# Tuning a nanobody against an SH3b domain-containing protein

The target is an SH3b domain-containing protein from Streptomycetaceae.

Target sequence: MTDSITTRDTRDDGTQDTTATEAAVLALAAVSYPVVAQVNVRSGPGTSYAKVGTLAAGSMVTIGCQTPGQTVVGPLGTSNVWDRIGSGRYVSDTYVRTGSDGYVAPRC

Starting nanobody: QVQLVESGGGLVQAGDSLRLSCAASGRTSSIVVTAWFRQAPGKEREFVAAIRWIGGRTYYADSVRGRFTISKDNAKNTVNLRMNSLKSEDTAIYYCAALVFLPEGPDGPDDEEFYWGQGTQVTVSS

Modelled complex:
């Protein structure tokens, strides 16, 4: 992320002042993290929720929000934190290398 | 669902310091980034500084780097902008903005929405 941002929003939706500045802030908010081992994607924050997919080791995810859920023992330790990576798509934080033991995104 | 209130603007002399504050209330746990923007008369609104709500990483426009400092007071849900060595070119309305994550937003799931304060005038006279 650059420390200097001078961007013009190319999209005009009738909120001109906010849209020009929104693009700059959205660029600052975009952060992705690698998955360190194959992991099940769940429809909610626990292994009791339906499996809706898998991610291979090395996959990159963007974490929209994080929420406590079922405790998992995984490759990066033990945690009850689950990462929401899309609509109805959650992975245990114990599979995602965020570089932090705590939260890195807003609570859900 | 997030309200932002700026304070601390005013009239100062070049070389002076000023501290702006942005108090956030409501669903503040959903804030991703809080930022300061400014708009001078006849110019487009421009980015000044930002801080990620979680982790506190900071970002600055080149024009203010080394002079302005953004910080967050977690206990008060307040983001501050300390402005040192003010110049006439810093004269503007300063706006606080917050990017908020919405799991179920008006444009569908995993939406994001900006909330803006009313702005506070900073005038730097020579």
């Amino acid at each position: 992320m650059t420390d200097s941002i001078t961007t013009r929003d190319t999209r005009d939706d009738g909120t001109q002042d906010t849209t020009a500045t929104e693009a700059a802030v959205l660029a600052l908010a975009a952060v992705s993290y690698p998955v360190v081992a194959q992991v099940n994607v769940r429809s909610g924050p626990g292994t009791s929720y339906a499996k809706v997919g898998t991610l291979a080791a090395g996959s990159m995810v963007t974490i929209g929000c994080q929420t406590p859920g079922q405790t998992v023992v995984g490759p990066l330790g033990t945690s009850n934190v689950w990462d929401r990576i899309g609509s109805g798509r959650y992975v245990s934080d114990t599979y995602v290398r965020t570089g932090s033991d705590g939260y890195v995104a807003p609570r859900c | 669902q997030v309200q932002l209130v700026e304070s601390g603007g005013g009239l100062v002399q070049a070389g002076d310091s000023l501290r702006l504050s942005c108090a956030a209330s409501g669903r503040t746990s959903s804030i991703v980034v809080t930022a300061w923007f400014r708009q001078a008369p006849g110019k487009e609104r421009e980015f000044v500084a930002a801080i990620r709500w979680i982790g506190g990483r900071t970002y600055y426009a080149d024009s203010v780097r080394g002079r302005f400092t953004i910080s967050k007071d977690n206990a008060k849900n307040t983001v501050n902008l300390r402005m040192n060595s003010l110049k006439s070119e810093d004269t503007a309305i300063y706006y606080c903005a917050a990017l908020v994550f919405l799991p179920e937003g008006p444009d569908g799931p995993d939406d994001e929405e900006f909330y803006w304060g009313q702005g506070t005038q900073v005038t730097v006279s020579s």

The target's site includes a helical stretch from T21 to A29, strand and loop residues around G64 and R84–R89, and a loop at Y103–P106. Numbering runs sequentially along each chain, without an antibody scheme. Every structure and binding outcome here comes from computation rather than experiment.

## 1. R57→S, D111→W, E113→N

We begin with R57→S in the binder's CDR2 and D111→W and E113→N in CDR3, which together are predicted to enhance binding. The starting design has no reliable docked position, and none of the new residues touches the target consistently, so contacts do not explain the gain. This variant becomes the running best.

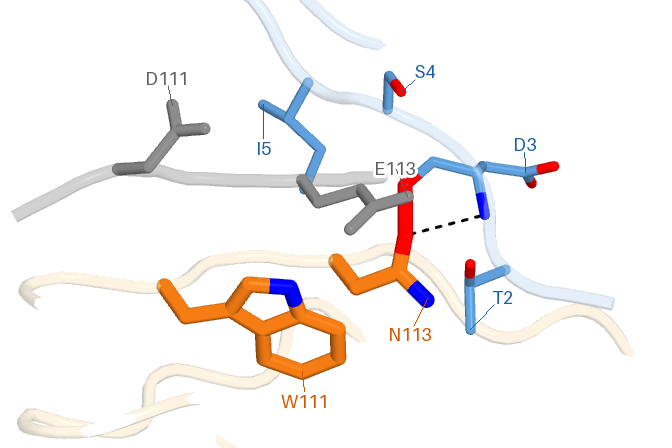
E113→N and D111→W near target T2–I5, with old side chains gray, new ones orange and target residues blue. Dashes in these pictures mark polar contacts in a single prediction; only those that persist from model to model count as bonds in the text.

## 2. V33→I, F101→G, F114→H

The variant with V33→I, F101→G and F114→H loses much of its predicted affinity. In the running best, CDR1's V33 rests on target V25 and A29. In CDR3, F101 covers target G64 and C65, while F114 meets target E22, V25 and L26. The variant cannot be placed confidently, and no single swap can be blamed.

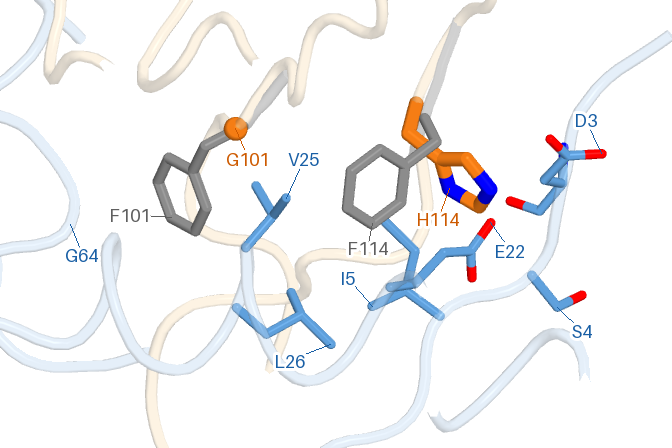
F114→H and F101→G laid onto the earlier pose, with target residues including E22, V25, L26 and G64.

## 3. L102→P

With L102→P in CDR3, modelled binding appears sharply diminished. The leucine has no lasting target contact, yet replacing it leaves no reliable pose. Proline restricts the backbone and may distort the loop.

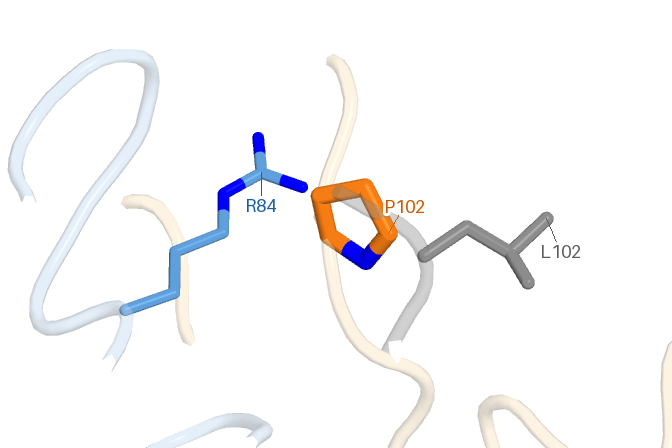
L102→P with target R84.

## 4. S29→E, I54→T, F114→G

The variant with S29→E, I54→T and F114→G is predicted to bind far less favorably than the running best. Beforehand, CDR1's S29 grazes target P106, CDR2's I54 lies against target Y103–A105, and F114 sits on the helix. Afterward, no dependable pose emerges, plausibly because hydrophobic packing is lost.

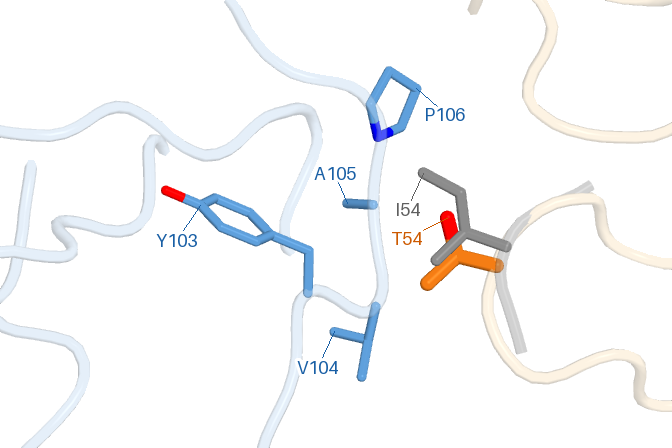
I54→T laid onto the earlier pose, beside target Y103–P106.

## 5. F114→D

Next comes F114→D alone, and the prediction is reduced binding. Aspartate gives up the ring's contacts with target E22, V25 and L26, and the binder shifts. A negative charge probably suits neither the nonpolar residues nor the glutamate, so F114 stays.

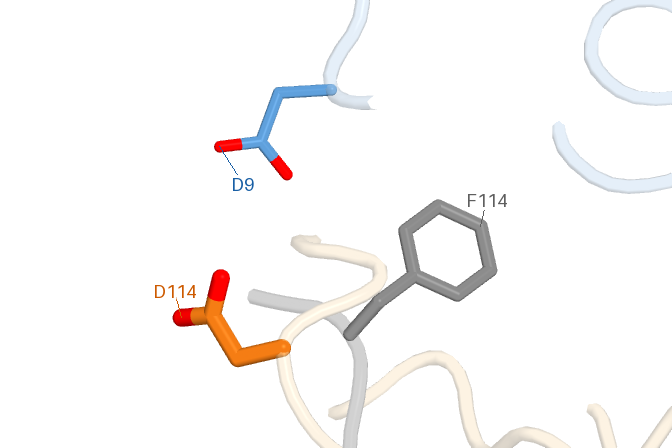
F114→D with target D9, the old binder laid onto the new pose.

## 6. Y59→N, P103→Y, E112→K

The variant with Y59→N, P103→Y and E112→K gains predicted affinity. CDR2's position 59 keeps its contact with target L28, while CDR3's position 103 lets go of target C65, R84 and C108. Binder position 112 trades glancing contacts with target I5 and L26 for others with R8 and D17.

The pose shifts: binder V32 gains target A29, binder V33 gains target L28, and binder R52 moves its hydrogen bond from the backbone of target A29 to that of L28. This reseating may contribute to the gain. All three swaps carry forward.

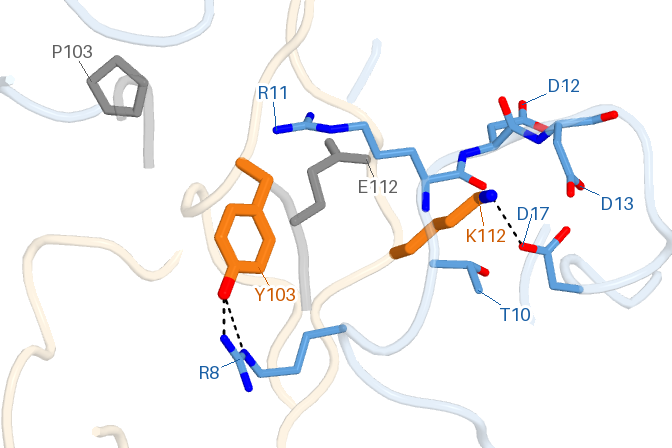
E112→K and P103→Y with target residues including R8 and D17, the old binder laid onto the new pose.

## 7. T58→V, Y103→D, P106→K

With T58→V, Y103→D and P106→K, computed binding appears diminished. CDR2's position 58 still brushes target L28, and binder D103 gains a salt bridge to target R84. However, binder position 106 loses its backbone hydrogen bond to target R89, and binder E104 releases target S87. The new bridge apparently cannot compensate.

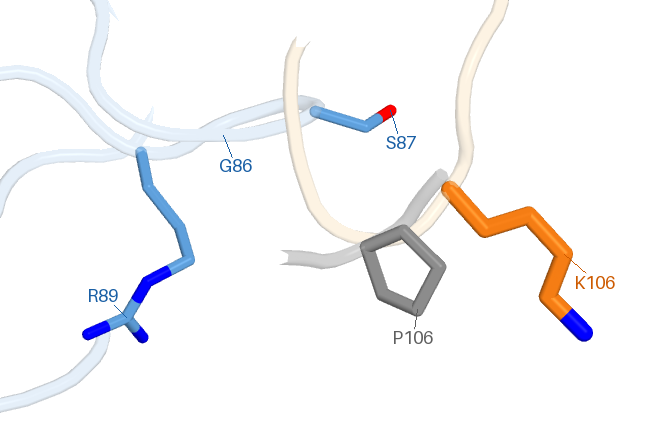
P106→K with target G86, S87 and R89.

## 8. L99→T, E104→N, P109→K

The CDR3 variant with L99→T, E104→N and P109→K is predicted to bind less favorably than the running best. Threonine only skims target V25, where leucine packed, and lysine loses proline's contact with target G64. Asparagine forfeits glutamate's hold on target R84, G86 and S87. The pose shifts, and any of these losses could contribute.

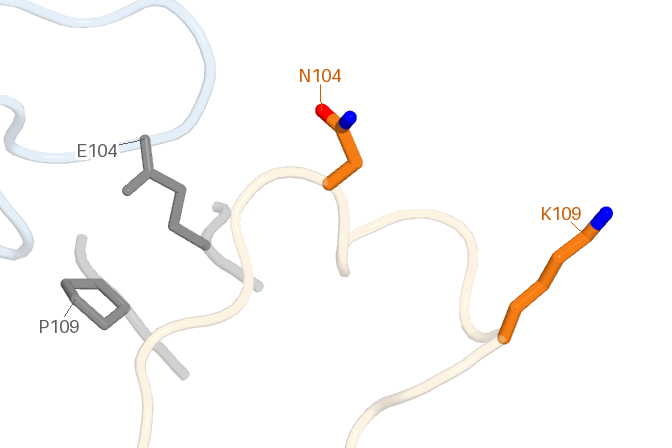
E104→N and P109→K, the old binder laid onto the new pose.

## 9. S57→G, D107→P, G108→K

For S57→G, D107→P and G108→K, the prediction is reduced binding. Binder position 57 remains peripheral, and the new CDR3 proline settles against target G86. But position 108 loses its backbone hydrogen bond with target I85, and the shifted binder loses E104's salt bridge to target R84. The loop may need glycine's flexibility.

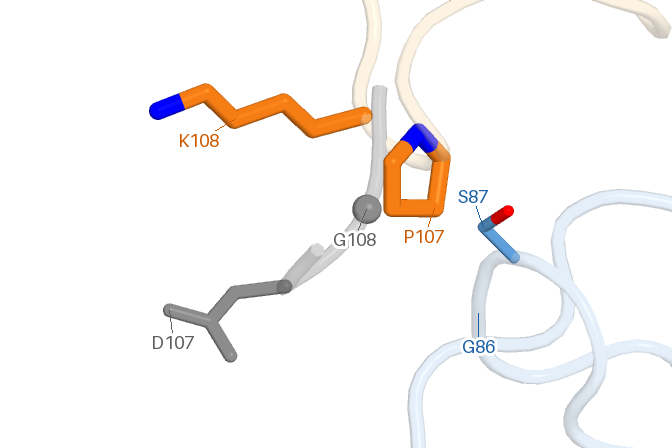
D107→P and G108→K with target G86 and S87, the old binder laid onto the new pose.

## 10. E104→F

The E104→F variant gains predicted affinity. Glutamate offers a salt bridge to target R84 and a hydrogen bond to the backbone of target S87; phenylalanine instead spreads across target G64, R84, I85 and G86. Glycines leave backbone exposed, which can suit a flat ring. That packing seems to outweigh the polar losses, including backbone bonds from binder G105 and G108 as the pose shifts. The swap is kept.

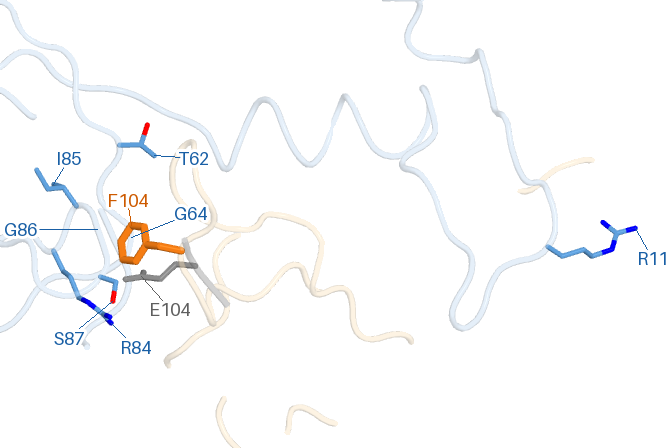
E104→F with target residues including G64 and R84–S87.

## 11. T58→I

With T58→I, modelled binding appears essentially unaffected. Either side chain only grazes target L28. Although the pose moves, there is no clear benefit, and threonine stays.

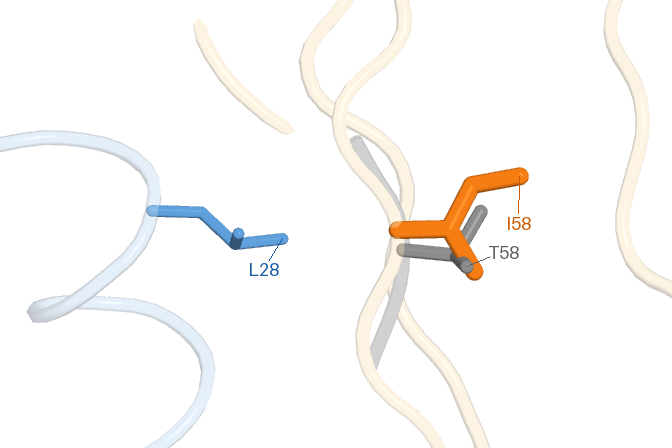
T58→I beside target L28.

## 12. F101→T

In simulations of the complex, the F101→T variant is predicted to bind more favorably than the running best. Phenylalanine lies on target G64 and C65; threonine keeps the G64 contact and adds a hydrogen bond to its backbone. In the adjusted pose, binder F104 reaches target C65 and S87, and binder G105 regains its backbone bond with target S87. A small polar residue may let the loop seat better. This swap carries forward.

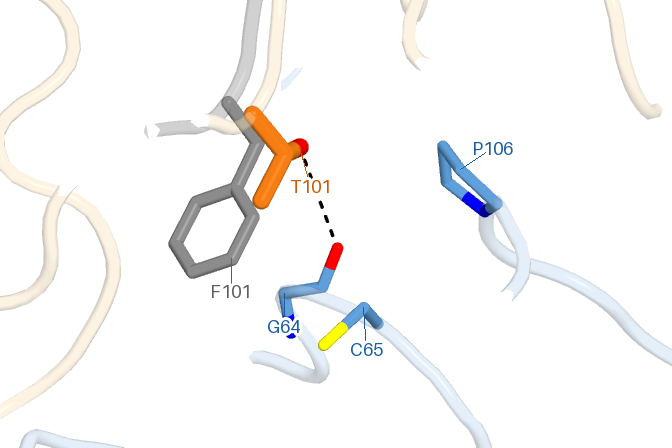
F101→T with target G64, C65 and P106.

## 13. T58→V, T101→K, P106→F

For T58→V, T101→K and P106→F, the prediction is greatly reduced binding. Binder position 58 stays marginal, but lysine leaves target G64 for target P106, and the new phenylalanine lacks proline's backbone bond to target R89. The pose shifts, and the CDR3 swaps are the likelier causes.

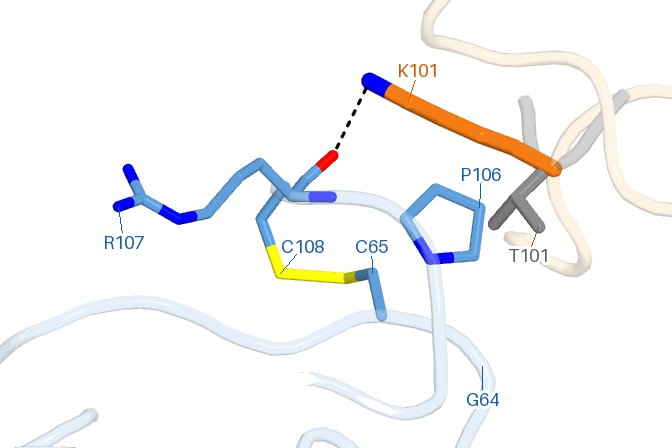
T101→K with target G64, C65 and P106–C108.

## 14. G105→D

The G105→D variant loses much of its predicted affinity. This CDR3 glycine bonds backbone to backbone with target S87, whereas aspartate merely brushes target R84 and S87. Binder T101 also loses its hydrogen bond to target G64, suggesting that the added side chain displaces the loop.

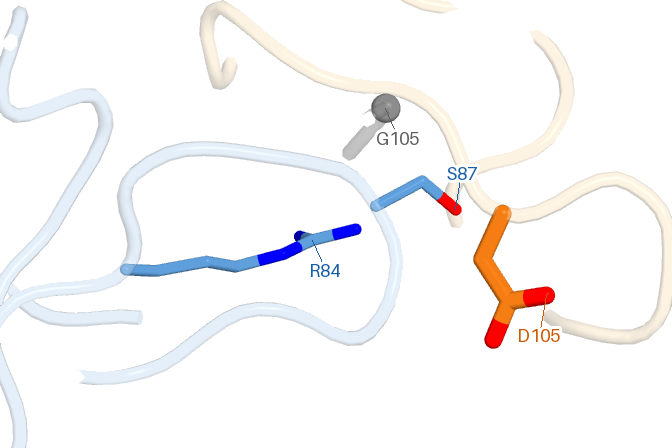
G105→D with target R84 and S87, the old binder laid onto the new pose.

## 15. F104→L

With F104→L, computed binding appears greatly diminished. The ring spans target G64, C65, R84, G86 and S87, but leucine rests only on target T62. Neighboring hydrogen bonds to target G64, S87 and R89 vanish as the binder moves. Hydrophobicity alone seems insufficient here.

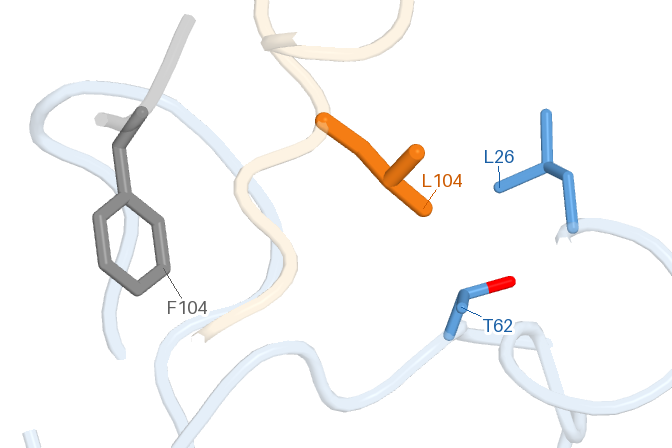
F104→L with target L26 and T62, the old binder laid onto the new pose.

## 16. T58→Y

The T58→Y variant is expected to bind about as favorably as the running best. Tyrosine, like threonine, hardly reaches target L28, and binder N59 loses its contact there. The swap is not kept.

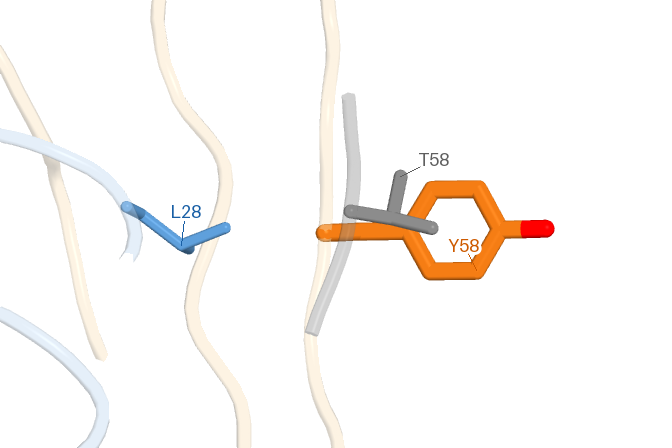
T58→Y beside target L28.

## What the target wants

Variant 12 is the overall best, with predicted binding far better than the start and a confidently modelled interface. It carries R57→S, Y59→N, F101→T, P103→Y, E104→F, D111→W, E112→K and E113→N.

Final sequence: QVQLVESGGGLVQAGDSLRLSCAASGRTSSIVVTAWFRQAPGKEREFVAAIRWIGGSTNYADSVRGRFTISKDNAKNTVNLRMNSLKSEDTAIYYCAALVTLYFGPDGPDWKNFYWGQGTQVTVSS

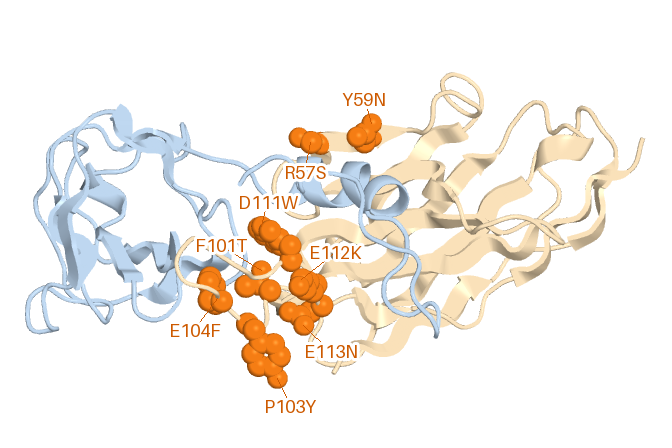
The final complex, with the target pale blue, the binder pale orange and side chains that differ from the start as orange spheres.

The predictions favor a nonpolar face against the target helix, supplied by binder V32, V33, L99, W111, F114 and framework residues F37 and F47. In CDR2, I54 covers the target's V104–P106 loop, while R52 hydrogen-bonds to the backbones of target L28 and V104.

Around target G64 and R84–R89, they favor a small hydrogen-bonding side chain at binder position 101 and an aromatic ring at 104, supported by backbone bonds from binder G105, P106 and G108. Binder position 58 tolerates larger side chains without benefit. The clearest things to avoid in the binder, each predicted to hurt on its own, are proline at 102, leucine at 104 and aspartate at 105 or 114.